Designing a small helical binder for arsenate reductase

How does a binder grip a surface crowded with charge? The site considered here, on arsenate reductase from Stagnihabitans tardus, mixes carboxylates and a lysine with a few nonpolar side chains. Water already serves the charged groups well, so a binder must repay the cost of displacing it. All structures and binding outcomes here come from computational prediction, and none has been measured.

Target sequence: MTILGLSTCDTTKLALKTLTQKGIEARLRDIRAEPLSDQEIDRIVMEFGDRAVNKQSTTYRSFSAFLRESEPEAQIKAQAAVMKRPVITDGTTWTLGWTPETEARWS

Starting binder, 72 residues: NPPAADADDPDTPAGRAAALAQRLYNLRKVRIILRYYRRQARRGPPGRRRRYRLRYIRSRRIYLRLRREVAQ

Structure prediction before any mutation:
């Protein structure tokens, strides 16, 4: 199972720490170091829609009008840091964020 | 850095340089999106290829307009 996020993101690190403490094998994939593929971006937006984009982030607020009006796929492709983190997947199941519901799903 | 204050004024050399740099940055981001839409239209999910082709056509028109504005 893979945790997609940033190594500097507190929520992403908490997800990795919690799953590891439960003896569950999980790998943190830093999406700056290992960028999302076109297929992965498409799948994430198919699963979560606009929820995949953190419109409250400083990254999003720095967007030009063109980028701000663009679809979520294009926004994430242009600037991966705008994606909400973590995204967790085993290739079949995909979840967004770290909540009690998400933790129950991966435990 | 205090020197950035002149960059906020478009009537100064520093302000004009900053505005050009911002336009070039935006143009680069549009090009990334164009290439993504093109790839998805060609090799993306079969049920979504037409949608990405239409997005490519629209974004290409925007890209060409923005490129002309940078050249002026």
């Amino acid at each position: 199972m893979t945790i997609l996020g940033l190594s500097t993101c507190d929520t992403t690190k908490l997800a990795l720490k919690t799953l590891t403490q439960k003896g569950i094998e999980a790998r943190l994939r830093d999406i700056r170091a290992e960028p999302l593929s076109d297929q992965e971006i498409d799948r994430i937006v198919m699963e979560f829609g606009d929820r995949a984009v953190n419109k409250q982030s400083t990254t999003y607020r720095s967007f030009s009008a063109f980028l701000r009006e663009s679809e979520p796929e294009a926004q994430i492709k242009a600037q991966a840091a705008v994606m909400k983190r973590p995204v967790i997947t085993d290739g079949t199941t995909w979840t967004l964020g770290w909540t009690p519901e998400t933790e129950a799903r991966w435990s | 850095n205090p020197p950035a204050a002149d960059a906020d004024d478009p009537d100064t050399p520093a302000g004009r340089a900053a505005a050009l740099a911002q336009r070039l940055y935006n143009l680069r981001k549009v090009r990334i999106i164009l290439r993504y839409y093109r790839r998805q239209a060609r090799r993306g999910p079969p049920g979504r290829r037409r949608r990405y082709r239409l997005r490519y056509i629209r974004s290409r028109r925007i890209y060409l307009r923005l490129r002309r504005e940078v050249a002026q």

The prediction cannot place this starting binder on the target with confidence. Each mutant is made from the best design so far and compared with it.

Mutant 1. Y36F, in the binder's second helix, ranks far higher than the start. The binder now has a defined position, with F36 lying against the target's D38, E73, A74 and K77. The mutation removes only a hydroxyl, which suggests that this spot welcomes a ring but has no room or suitable partner for a polar tip. This becomes the best design so far.

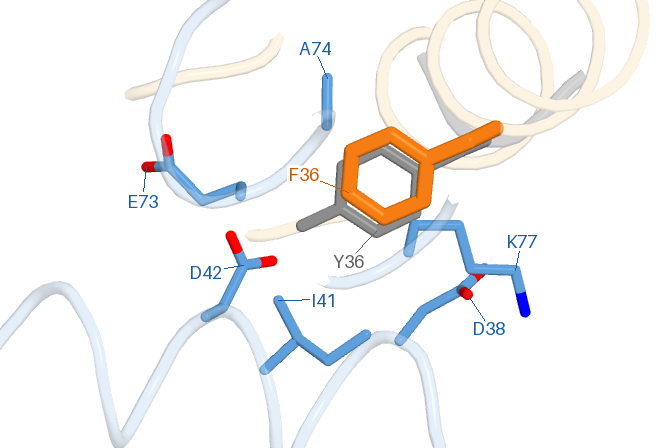
Y36F near the target's D38, E73, A74 and K77, with the old side chain gray, the new one orange and target residues blue. Only one of the repeated predictions is pictured each time, with dashes for its possible hydrogen bonds; the description keeps to bonds found in a majority of the models.

Mutant 2. Y25Q, R48T and R55H together are computed to be unfavorable. Binder position 25 loses a faint contact with the target's Q79, and loop position 48 loses its salt bridge to the target's D42. In the third helix, H55 hydrogen-bonds to the target's E71 where arginine formed a salt bridge. Weaker charge pairing may contribute, but the effects cannot be separated, and none of the mutations is kept.

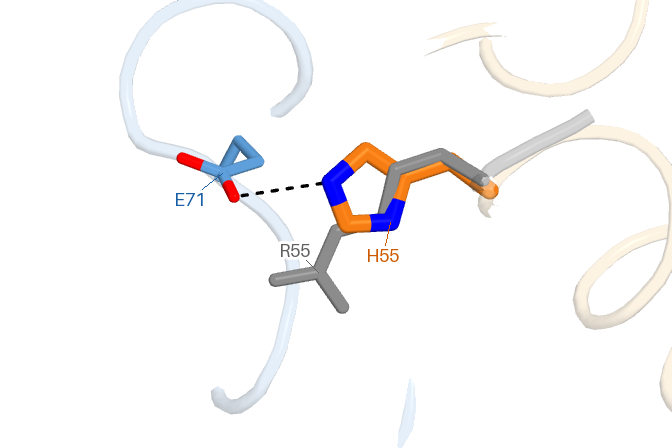
R55H beside the target's E71.

Mutant 3. The combination of D6E, R23Y and I62E ranks higher. Binder positions 6 and 23 have no lasting contact with the target before or after. In the third helix, E62 rests against the target's F66 as isoleucine did, and the binder's R58 now meets that ring too. These contacts do not clearly explain the gain, and all three mutations go forward together.

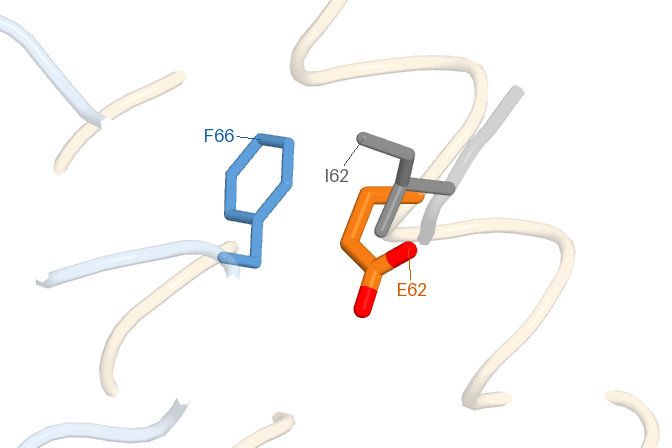
I62E beside the target's F66.

Mutant 4. R39H, in the second helix, leaves the ranking essentially unchanged. The binder's arginine forms a salt bridge with the target's D38 but also sits near the positive charge of the target's K77, while histidine only grazes D38. Losing an attraction and a repulsion together may roughly cancel out. R39 stays.

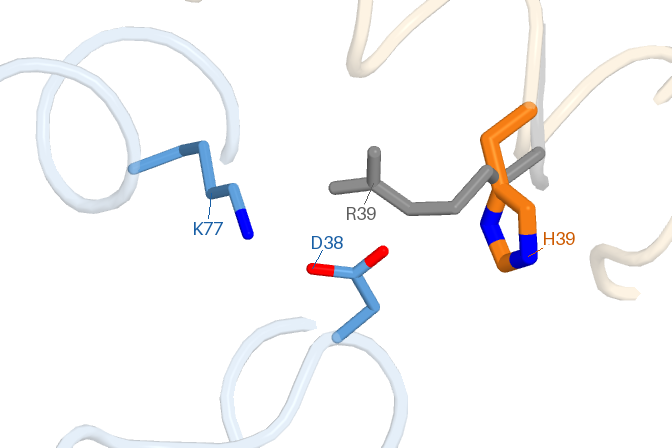
R39H near the target's D38 and K77.

Mutant 5. With I32Y and S59F, the binder ranks far lower and can no longer be placed reliably. Its I32, in the second helix, had leaned on the target's K77, and S59, in the third, had brushed the target's F66. Either new ring could crowd the interface, and this mutant alone cannot say which. Both are dropped.

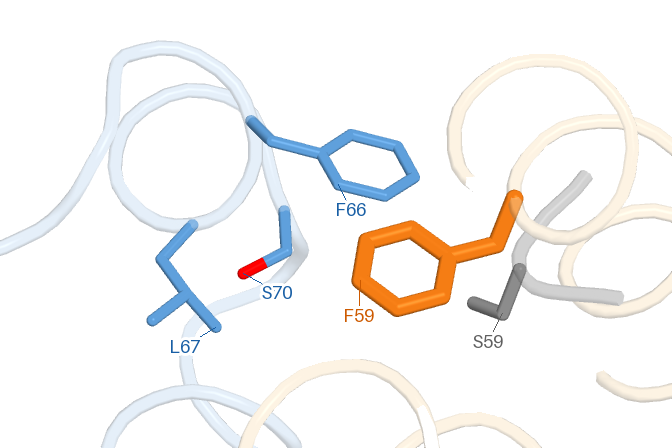
S59F near the target's F66, L67 and S70.

Mutant 6. R55N is computed to be about neutral. The binder's arginine lies along the target's E71 and pairs with its charge, whereas the shorter, uncharged asparagine offers a hydrogen bond. That salt bridge therefore seems dispensable, perhaps because water competes well for both partners. With nothing gained, R55 remains.

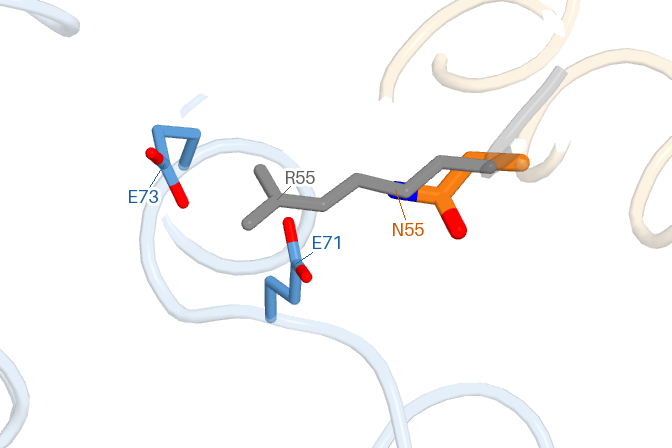
R55N near the target's E71 and E73.

Mutant 7. I32Y alone is computed to be strongly unfavorable. The fit of the binder's isoleucine against the target's K77 gives way to an uncertain placement of the whole chain. Tyrosine probably has the wrong shape for this space. This mutation is enough to account for mutant 5, leaving the effect of S59F unknown, and I32 is retained.

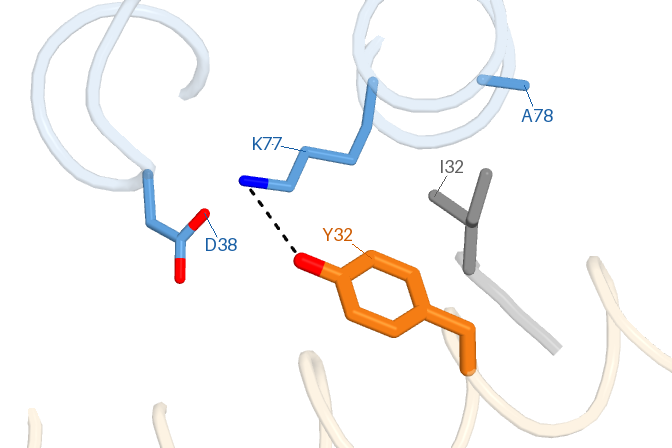
I32Y near the target's D38, K77 and A78.

Mutant 8. Y52T, in the third helix, ranks much lower. The binder's tyrosine rests on the target's E73 and hydrogen-bonds to its D42, while threonine makes no persistent contact. Threonine also has a hydroxyl, so what is missing is probably the ring's reach and broad surface. Y52 stays.

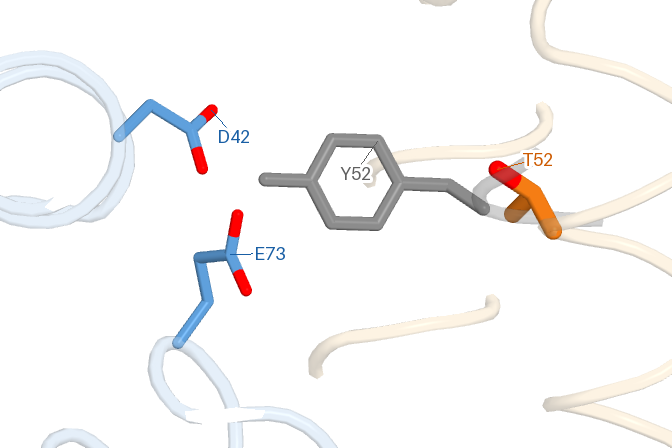
Y52T near the target's D42 and E73.

Mutant 9. Pairing R55L with E62Q is computed to be unfavorable. The binder's L55 still touches the target's E71 but cannot form a salt bridge. Q62 stays against the target's F66, though the binder's R58 leaves it. Since asparagine is tolerated at 55, the lost charge there is an unlikely sole cause. Placing leucine beside a carboxylate may be costly, or E62Q may be responsible. Neither is kept.

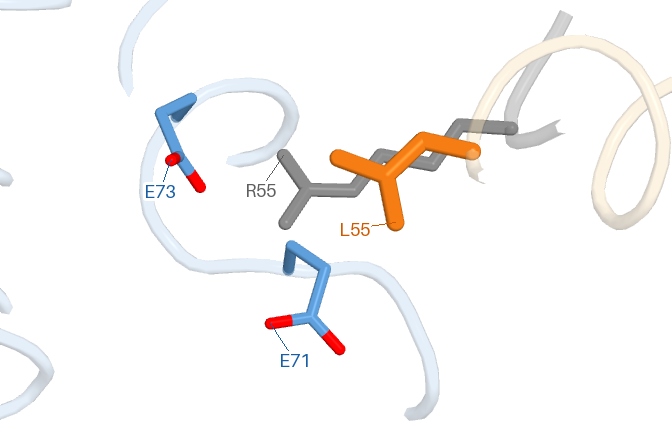
R55L near the target's E71 and E73.

Mutant 10. N26D with R58A ranks higher. In the second helix, binder position 26 skims the target's S64 both before and after. In the third, alanine keeps the contact that arginine had with the target's F66, and elsewhere the binder's Y37 settles against the target's E71. A smaller side chain at 58 may let the helices sit closer, though neither mutation can claim the gain alone. Both enter the best design so far.

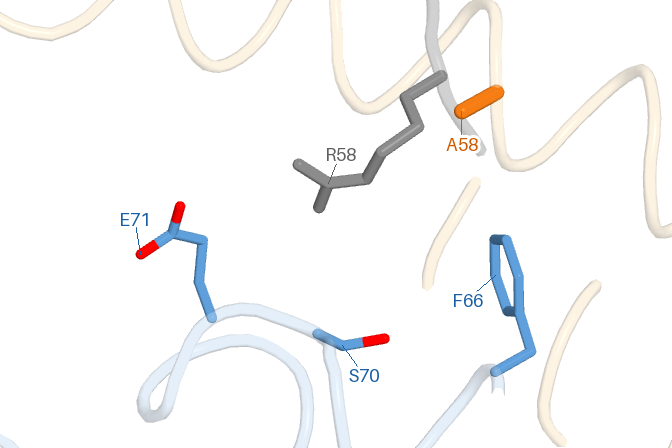
R58A near the target's F66, S70 and E71.

Mutant 11. F36L and Y37L together are computed to be highly unfavorable, leaving no dependable model of the complex. The binder's F36 had covered the target's D38, E73, A74 and K77. Its neighbor Y37 had touched the target's E71 and A74 and hydrogen-bonded to the backbone of E71. Leucine preserves nonpolar character but supplies neither a flat face nor a hydroxyl, which may explain the loss. Both rings stay.

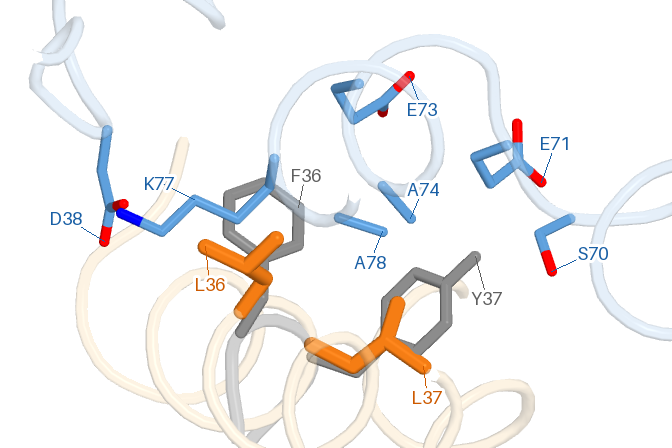
F36L and Y37L laid onto the earlier design's pose, near the target's D38, E71, E73, A74 and K77.

Mutant 12. D26E makes little difference to the ranking. Where aspartate only skimmed the target's S64, the longer glutamate hydrogen-bonds to it and reaches the target's L67. The binder's I33 meanwhile trades the target's F66 for A78. New contacts need not yield a net gain, possibly because fixing a flexible side chain in place has its own cost. D26 is retained.

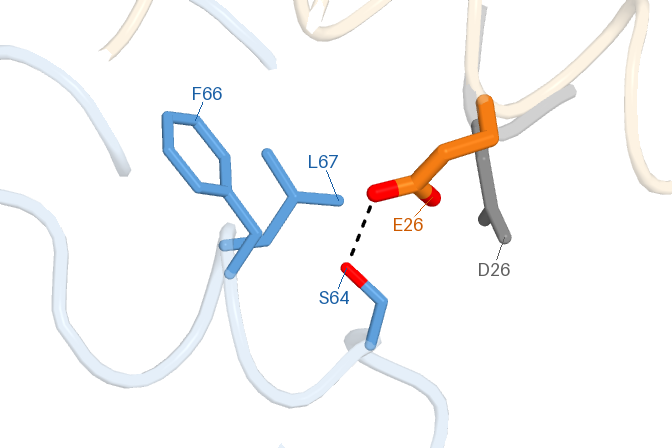
D26E near the target's S64, F66 and L67.

Mutant 13. Combining K29R, F36K and R39M, all in the second helix, ranks far lower, and the binder's position becomes uncertain. Its K29 had lain against the target's L67 and A78, and R39 had paired with the target's D38. F36K is a plausible culprit, since it replaces a well-seated ring with a positive charge near the target's K77, but it is not tested alone. All three are discarded.

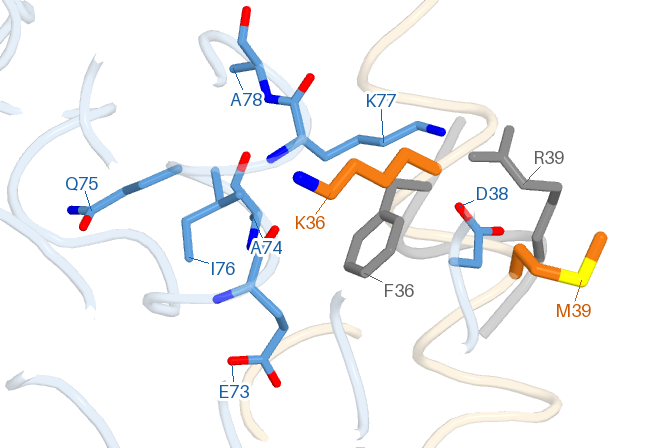
F36K and R39M laid onto the earlier design's pose, near the target's D38, E73, A74 and K77.

Mutant 14. K29E is computed to be very unfavorable. The binder's lysine lies across the target's L67 and A78 and donates a hydrogen bond to the A78 backbone. Glutamate cannot donate that bond, and instead touches the target's F63 and L67 and hydrogen-bonds to Q79. Farther off, the binder's Y52 and R55 lose their close fit to the target's E73 and E71. The lysine seems to help seat the whole binder, and it stays.

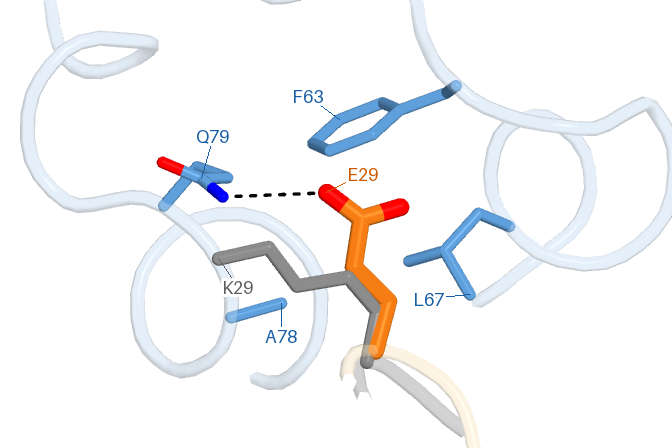
K29E near the target's F63, L67, A78 and Q79.

Mutant 15. The set Y25R, I33L and R55Y ranks much lower. Binder position 25 loses its light contacts, and Y55 hydrogen-bonds to the target's E71 in place of the salt bridge. In the second helix, L33 keeps the target's L67 and A74 but loses F66. The binder's K29 and I32 both come away from the target's A78, suggesting that this helix has shifted, though no single mutation can be blamed. None goes forward.

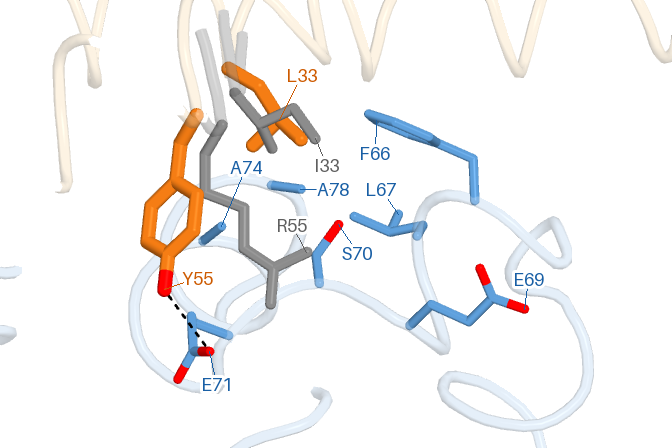
I33L and R55Y near the target's F66, L67, E71 and A74.

Mutant 16. I32L with R48G is computed to be strongly unfavorable, with no reliable placement. The binder's I32 had fitted against the target's K77 and A78, and R48 had formed a salt bridge, by this stage with the target's E73. Leucine branches differently from isoleucine, while glycine removes the charge and may loosen the loop. Either could matter, and both are dropped.

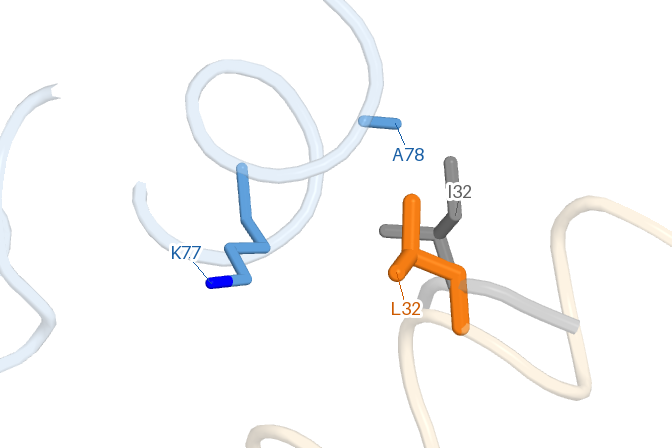
I32L beside the target's K77 and A78.

Mutant 17. I32W, Y37L and P45G together rank far lower, again without a trustworthy binding position. Tryptophan puts a large ring where the binder's I32 met the target's K77 and A78, echoing I32Y. Y37L removes the hydroxyl that reached the target's E71 backbone, and P45G removes a rigid loop residue that rested on the target's D42. Their shares are unresolved, and none is kept.

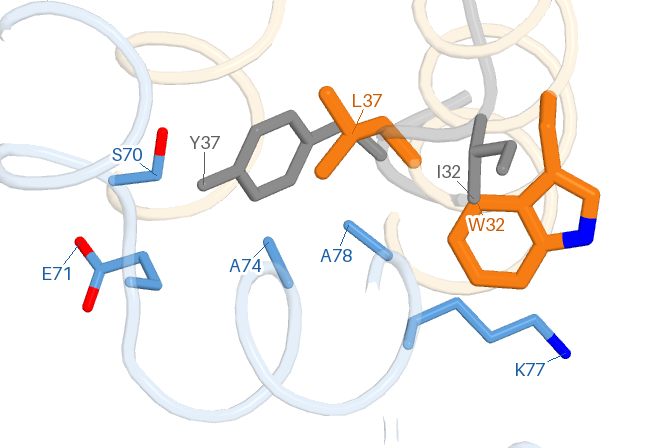
I32W and Y37L laid onto the earlier design's pose, near the target's E71, A74, K77 and A78.

The best design overall is mutant 10, which carries D6E, R23Y, N26D, Y36F, R58A and I62E. It ranks far higher than the start and has a confidently predicted interface.

Final binder: NPPAAEADDPDTPAGRAAALAQYLYDLRKVRIILRFYRRQARRGPPGRRRRYRLRYIASRREYLRLRREVAQ

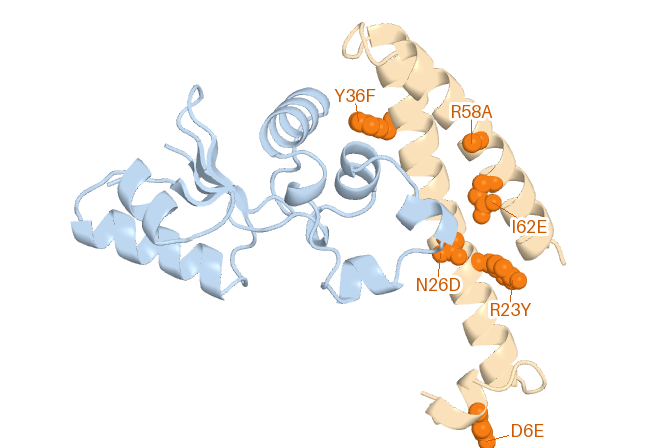
The final complex, with the target pale blue, the binder pale orange and side chains that differ from the start shown as orange spheres.

What does this target want? The predictions favor a closely fitted second helix on the binder. The clearest preferences are phenylalanine at 36, against the target's D38, E73, A74 and K77, isoleucine at 32, against K77 and A78, and lysine at 29, bonded to the A78 backbone. In the third helix, they favor the long reach of tyrosine at 52 toward the target's E73. The binder's I33 and Y37 also look worth keeping, although they are only ever changed alongside other residues.

Around this core, the binder's V30, I33, A58, S59 and E62 surround the target's F66, while R39, R48, R51 and R55 pair with target carboxylates. Individual salt bridges appear less important than fit, since histidine at 39 and asparagine at 55 each make little difference. The predictions argue against a hydroxyl on the ring at 36, a bulky aromatic at 32, a negative charge at 29 and a short side chain at 52.